Reshaping a nanobody against a bacterial sigma factor

The target is a bacterial sigma-70 family RNA polymerase sigma factor: MSERAPQSSSRGDLIPIEQERVVIASLQQGDRASFATLYGWYGELIYRQAILPRLPIPELAEDCLRETFRTALEKIGSFRLENRSIFFWLRRIAVNKAIDTYRRYKRDERLVEAIQQEPGEPMSGTPPQPDRGLEVEDLKRQVGAALESLNARYAKALRLRLLEERGREECAEILGVTVGNFDVILHRATKAFRKVYPP

The starting binder is a nanobody, numbered sequentially along its chain: QVQLQESGGGLVQAGGSLRLSCKASGIFISNLQMTWYRQAPGKERELVALIAIGDTTTTVDSVKGRFTISRDNVQNTVYLEMNNLKPEDTAVYYCNALRVTTGTQYWGQGTQVTVSS

A model of the two together, with the target as the first chain:
Amino acid sequence: MSERAPQSSSRGDLIPIEQERVVIASLQQGDRASFATLYGWYGELIYRQAILPRLPIPELAEDCLRETFRTALEKIGSFRLENRSIFFWLRRIAVNKAIDTYRRYKRDERLVEAIQQEPGEPMSGTPPQPDRGLEVEDLKRQVGAALESLNARYAKALRLRLLEERGREECAEILGVTVGNFDVILHRATKAFRKVYPP
Amino acid sequence: QVQLQESGGGLVQAGGSLRLSCKASGIFISNLQMTWYRQAPGKERELVALIAIGDTTTTVDSVKGRFTISRDNVQNTVYLEMNNLKPEDTAVYYCNALRVTTGTQYWGQGTQVTVSS
Repeated sequence: MSERAPQSSSRGDLIPIEQERVVIASLQQGDRASFATLYGWYGELIYRQAILPRLPIPELAEDCLRETFRTALEKIGSFRLENRSIFFWLRRIAVNKAIDTYRRYKRDERLVEAIQQEPGEPMSGTPPQPDRGLEVEDLKRQVGAALESLNARYAKALRLRLLEERGREECAEILGVTVGNFDVILHRATKAFRKVYPP
Repeated sequence: QVQLQESGGGLVQAGGSLRLSCKASGIFISNLQMTWYRQAPGKERELVALIAIGDTTTTVDSVKGRFTISRDNVQNTVYLEMNNLKPEDTAVYYCNALRVTTGTQYWGQGTQVTVSS
């Protein structure tokens, strides 16, 4: 028999398809213990190959892994095992979540940088330093808390212009104001944000 | 060299019980997923029961409640406890080991189970 020599392969098709079929059927029948088997097969592989390369921030990557498998469990009832391993379905979920998470993380980071550099009340002393030692969870929590503490119109203006990177005219249209009024709202929103999230 | 050796098969009356054993040598089963398959005459081989590295078990519906897979890592042996046996359980039973991280499989030679009416 030309049984191929064992390979230290990063491919996701290492589990015999009939074993996947039985475990997936058990999950679809409500046997939650079989989830541990699925996670044991693919958890590390998904983390290392799908998530970390796209989201190289360990705390976010670990949360992304948990969310990937939570989503998989929610959707397993409609999953149909064809002629490909369930690994590729899991990978698609993980990749999409990792990309979305990374984009949100980078947008929060840019918002803080943009506000610290934008015109407003004079800051005392030196320009803000980009190396503040912020942890990923701290940044996400702090930005979210700051936006939630603002007037809803201010929070929306910052979100549209700085996080979603929409043009001034589009932002004004969405808010139902003139471009000039939008500029005033954005300026005030920026000042309000600095008060609750100082450099 | 890695070997898996099944034992405990034989002839049994319907309603009876058997315990199959699969002794491994040359490899430790504690790091492996272990599976029992069976093949009846004229039929394709089918999965019966699986025990994962963390000892979570999965059994197919046709034997659920009647068969139990277990293992003893000290004896390096996996078991299939078969109760309330039926003529349709007649088959050659095979032990399979899988190293999940590499996909490498090892197979035993099989043991015959015959259930008479």

All structures and binding changes here are computed predictions, not measurements.

Q: The first trial pairs Asn96Gly with Leu98Phe in the binder's CDR3. Asn96 grazes the target's Gln19, and Leu98 rests against its Pro16. Does the variant gain or lose predicted affinity?

A: It loses a great deal, and no reliable binding pose emerges. Glycine may loosen the loop, or phenylalanine may crowd Pro16, but their effects cannot be separated. The starting design remains the parent sequence, the best so far.

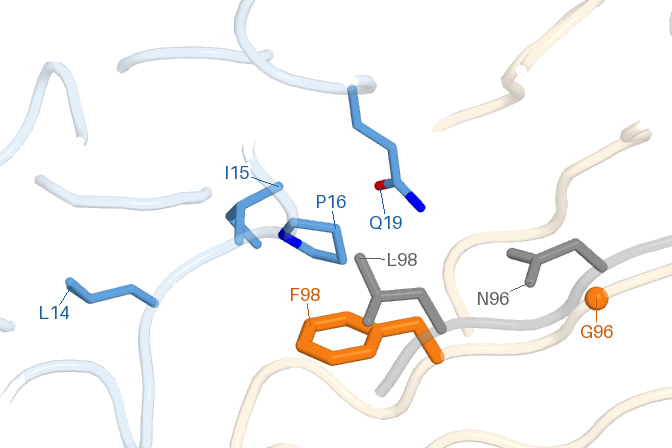
Leu98Phe and Asn96Gly near the target's Pro16 and Gln19, with old side chains gray, new ones orange and target residues blue. Here and below, any dashes link polar atoms that lie close in one sampled model; the description keeps to bonds found in a majority of the models.

Q: Next come Thr56Arg and Thr58Gln in CDR2, with Gly103Asn in CDR3. Thr56 lies against the target's Ala33, Thr58 meets Val22 and Val23, and Gly103 brushes Leu14. Keep, cut, or indifferent?

A: Cut; predicted binding is much worse, with no trustworthy pose. Longer polar side chains may fit poorly against these small nonpolar residues, though no single substitution can be blamed.

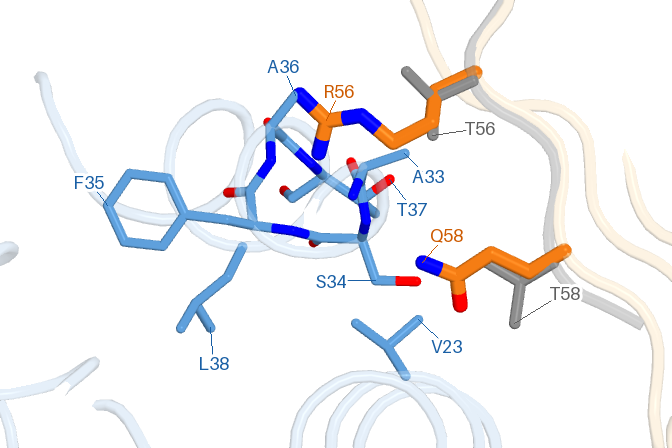
Thr58Gln and Thr56Arg, laid onto the earlier design's pose, near the target's Val23, Ala33 and Ser34.

Q: The binder's Gln105, in CDR3, only skims the target's Pro16. Is the Gln105Ile variant a stronger binder than the parent sequence?

A: No, it is predicted to be far weaker and has no dependable pose, so it is dropped. So light a contact does not explain so large a loss.

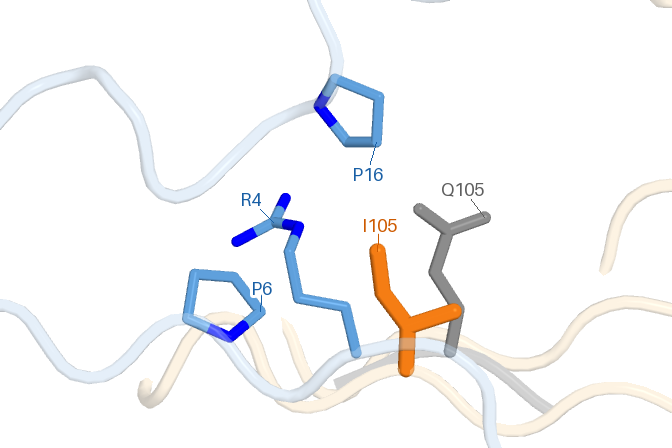
Gln105Ile with the target's Arg4, Pro6 and Pro16.

Q: Thr56Ala shortens the CDR2 residue that sits against the target's Ala33. Does it reduce the binder's affinity?

A: No, predicted affinity increases, and this variant becomes the parent sequence. Alanine still meets Ala33, so the contacts leave the gain unexplained. Threonine's branched side chain may simply sit awkwardly here.

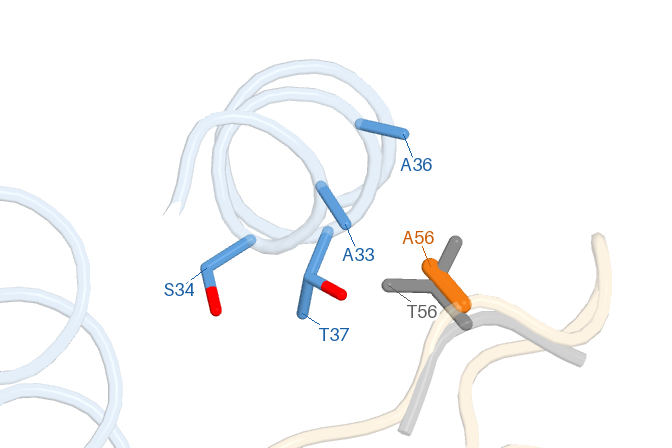
Thr56Ala beside the target's Ala33, Ser34 and Thr37.

Q: Gly54, in the binder's CDR2, has no steady contact, while Thr101, in CDR3, grazes the target's Leu14. What is the net effect of Gly54Glu with Thr101Gly?

A: A net gain in predicted binding, and both substitutions carry forward. Glu54 just reaches the target's Gly40, and Gly101 brushes Asp13. Meanwhile, the binder's Thr35, Thr58 and Asp61 lose hydrogen bonds to Gln19, Ser34 and Gln29, respectively. These changes offer no clear reason for the gain.

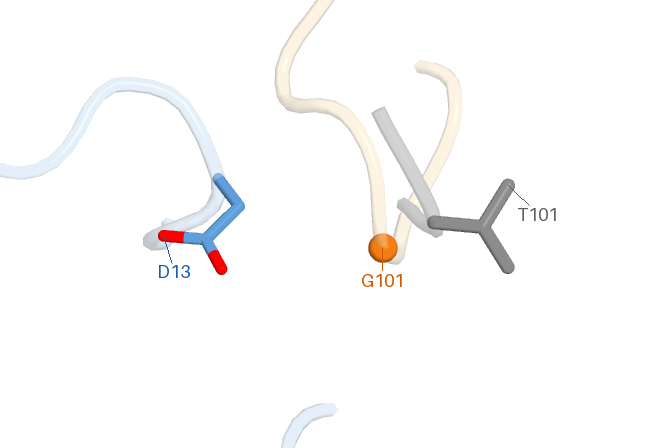
Thr101Gly next to the target's Asp13.

Q: In CDR2, Ala56 meets the target's Ala33, and Thr58 meets Val22 and Val23. Arg99, in CDR3, has no lasting contact. Do Ala56His, Thr58Val and Arg99Lys together loosen the binder's hold?

A: No, the modelled hold becomes firmer, giving a new parent sequence. His56 hydrogen-bonds to the target's Asp31 and Ser34 while resting on Ala33 and Ser34. Val58 lies against Val22 and Ser26, and Lys99 stays uninvolved. The binder's Glu54 now nestles against Thr37, hydrogen-bonding to its side chain and backbone, although Tyr37 loses its bond to Glu18 and Val60 leaves Val22. The richer CDR2 network plausibly helps, but the credit belongs to the group.

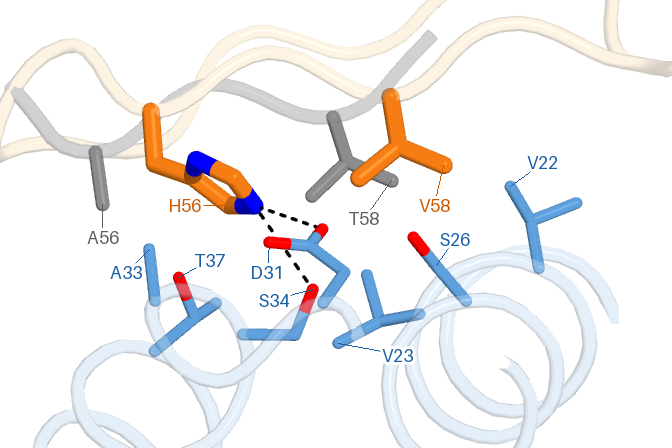
Thr58Val and Ala56His with the target's Val22, Ser26, Asp31, Ala33 and Ser34.

Q: The binder's Glu54 bonds to the target's Thr37, Gly101 brushes Asp13, and Gln105 skims Pro16 and Gln19. Does combining Glu54Gly, Gly101Tyr and Gln105Glu gain or lose affinity?

A: It loses predicted affinity and is set aside. Gly54 makes no steady contact, and Tyr101 only grazes the target's Asp13 and Glu44. Glu105 settles on Pro16, and the binder's Gly103 forms a backbone hydrogen bond with Gly12. These additions may be too little to replace the grip on Thr37.

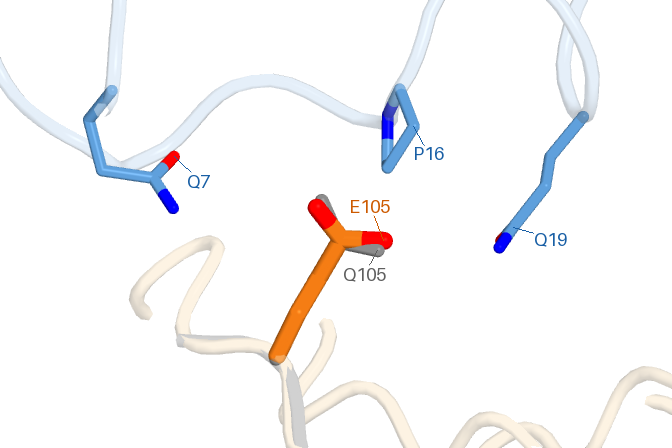
Gln105Glu near the target's Gln7, Pro16 and Gln19, with the old binder laid onto the new pose.

Q: The binder's His56 bonds to the target's Asp31 and Ser34 and covers Ala33. What is the call on His56Asn: keep, cut, or indifferent?

A: Indifferent; predicted binding is about level, so histidine stays. Asparagine keeps the Ala33 contact and hydrogen-bonds to Ser34 and Thr37. An uncharged amide can apparently compensate for the lost Asp31 bond by finding another partner.

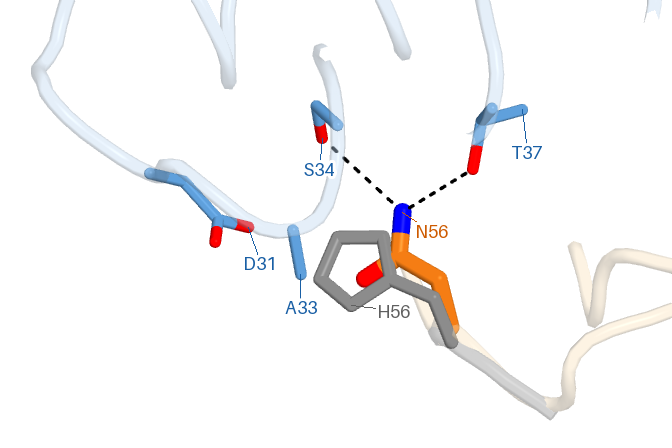
His56Asn among the target's Asp31, Ala33, Ser34 and Thr37.

Q: Leu98, in the binder's CDR3, rests on the target's Ile15 and Pro16. Is the Leu98Gly variant a stronger binder?

A: No, it is predicted to be weaker, and leucine stays. Glycine has no stable contact. Elsewhere, the binder's Val60 returns to Val22, while Glu54 lies less snugly against Thr37. The likely cost is the lost nonpolar cover over Ile15 and Pro16.

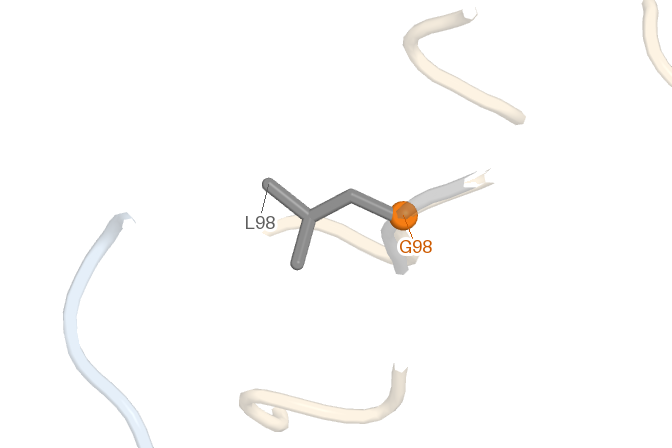
Leu98Gly, with the old binder laid onto the new pose and no target residue close enough to draw.

Q: His56Asp replaces the binder's histidine that contacts the target's Asp31, Ala33 and Ser34. Does it reduce affinity?

A: Yes, predicted affinity falls sharply, and the substitution is discarded. Aspartate retains only the Ala33 contact. The binder's Glu54 also loses its hydrogen bonds to Thr37, and Leu50 parts from Val23. Since the similarly sized asparagine is tolerated, the probable cause is negative charge close to the target's Asp31.

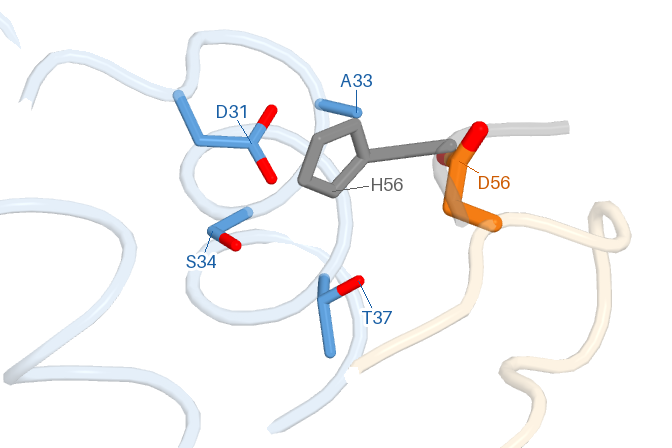
His56Asp with the target's Asp31, Ala33, Ser34 and Thr37.

Q: Thr35, in the binder's CDR1, now only grazes the target's Gln19. What is the net effect of Thr35Ala?

A: There is essentially no net effect on predicted binding, and the parent sequence stands. Alanine grazes Gln19 too. The binder's Tyr37 and Leu47 regain contact with Glu18, while Glu54 and Val58 lose close contact with Thr37 and Ser26, respectively. The threonine hydroxyl seems dispensable.

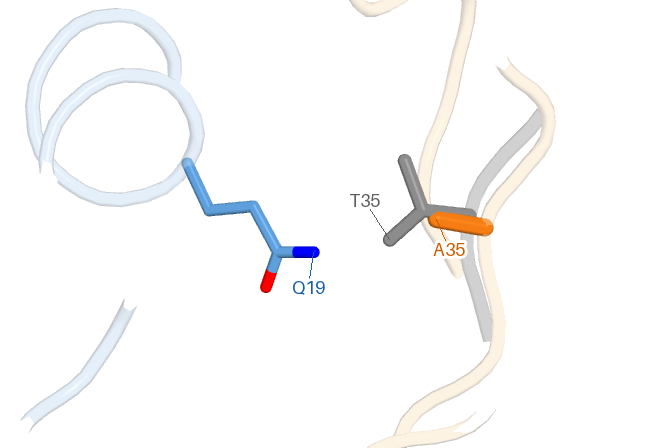
Thr35Ala beside the target's Gln19.

Q: Glu54Gly, His56Thr and Gly101Thr all restore starting residues. Glu54 holds the target's Thr37, His56 engages Asp31, Ala33 and Ser34, and Gly101 brushes Asp13. Does this combination loosen the hold?

A: Yes, the modelled hold is greatly reduced, so the variant is dropped. Gly54 loses Thr37, Thr56 meets only Ala33, and Thr101 grazes Leu14. The pose shifts: the binder's Thr35 bonds to Gln19, and Tyr37 and Leu47 reach Glu18, but Asn96 loses its bond to Gln19 and Leu98 leaves Ile15. Stripping CDR2 of its hydrogen bonds may be what lets the binder slide.

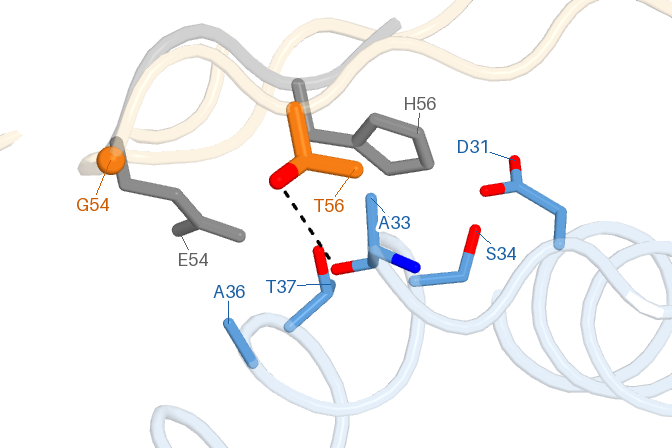
His56Thr and Glu54Gly near the target's Asp31, Ala33, Ser34 and Thr37.

Q: This trial makes Glu54Gly and Gly101Thr alone, replacing the binder residues that hold the target's Thr37 and brush its Asp13. Is affinity gained or lost?

A: Predicted affinity is lost, and the parent sequence stays. Again Gly54 has no steady contact, Thr101 grazes Leu14, and Thr35 bonds to Gln19. Losing Thr37 is a plausible cause, though position 54 never changes alone. The drop is milder than in the previous trial, which differs only at position 56, so histidine outperforms threonine in this background.

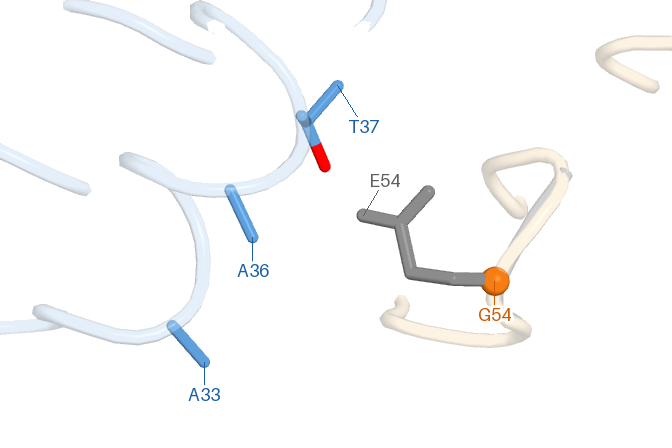
Glu54Gly near the target's Ala33, Ala36 and Thr37.

Q: Val100, in the binder's CDR3, lies against the target's Ile15 and Trp41. For Val100Ser, is it keep, cut, or indifferent?

A: Cut; predicted binding worsens. Serine keeps neither contact, probably because it is too small and polar for this greasy patch.

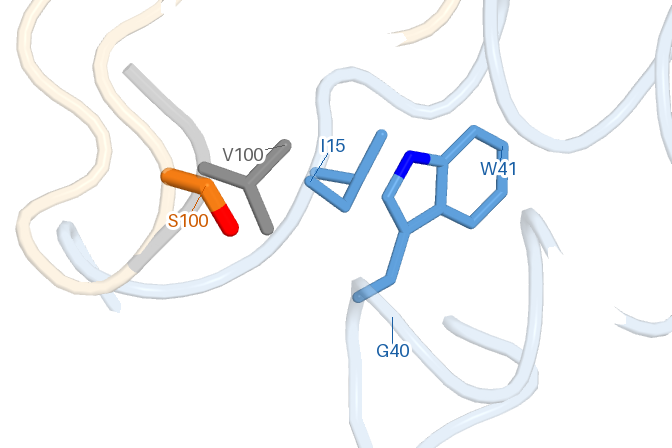
Val100Ser with the target's Ile15, Gly40 and Trp41.

Q: Leu50, in CDR2, rests on the target's Gln19 and Val23. In CDR3, Asn96 hydrogen-bonds to Gln19, and Thr102 skims Gly12 and Asp13. Do Leu50Met, Asn96Thr and Thr102Asn make a stronger binder?

A: No, the prediction is weaker, and none is kept. Met50 trades Gln19 for Trp41 while retaining Val23, Thr96 only grazes Gln19, and Asn102 skims the same residues as before. The binder's Gln105 gains a bond to Gln19, but this may not offset the contacts lost there. Individual effects remain unresolved.

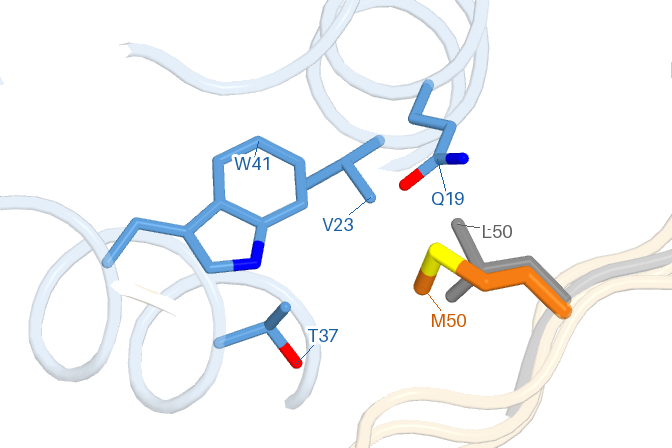
Leu50Met with the target's Gln19, Val23, Thr37 and Trp41.

The best design overall comes from the sixth trial and carries Gly54Glu, Thr56His, Thr58Val, Arg99Lys and Thr101Gly. It has a confidently modelled interface and is predicted to bind far better than the start: QVQLQESGGGLVQAGGSLRLSCKASGIFISNLQMTWYRQAPGKERELVALIAIEDHTVTVDSVKGRFTISRDNVQNTVYLEMNNLKPEDTAVYYCNALKVGTGTQYWGQGTQVTVSS

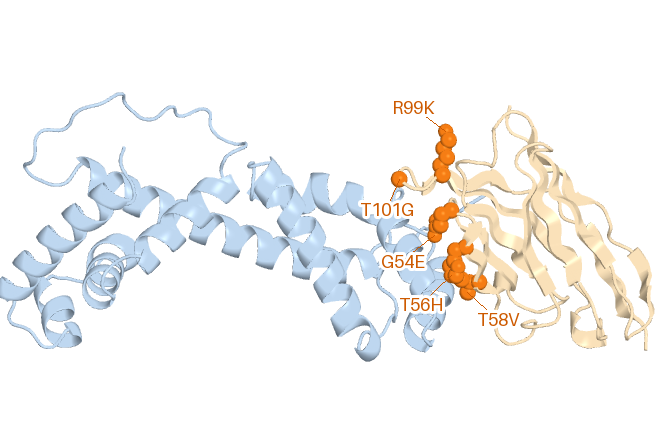
The final complex, with the target pale blue, the binder pale orange and side chains that differ from the start as orange spheres.

Against this target, the predictions favor aliphatic side chains at binder positions 98 and 100, covering the target's Ile15, Pro16 and Trp41. The target's Gln19 is a hub in the model, bonded by the binder's Gln33, Tyr37 and Asn96 and flanked by Leu47 and Leu50, with Gln33 also engaging Trp41.

In CDR2, they favor histidine or asparagine at position 56, able to hydrogen-bond to the target's Ser34. Glu54, against the target's Thr37, and Val58, against Val22 and Ser26, belong to the preferred arrangement, although neither is tested alone. Position 35 tolerates alanine. The predictions argue against aspartate or threonine at 56, glycine at 98, serine at 100 and isoleucine at 105, where even a lightly touching residue matters.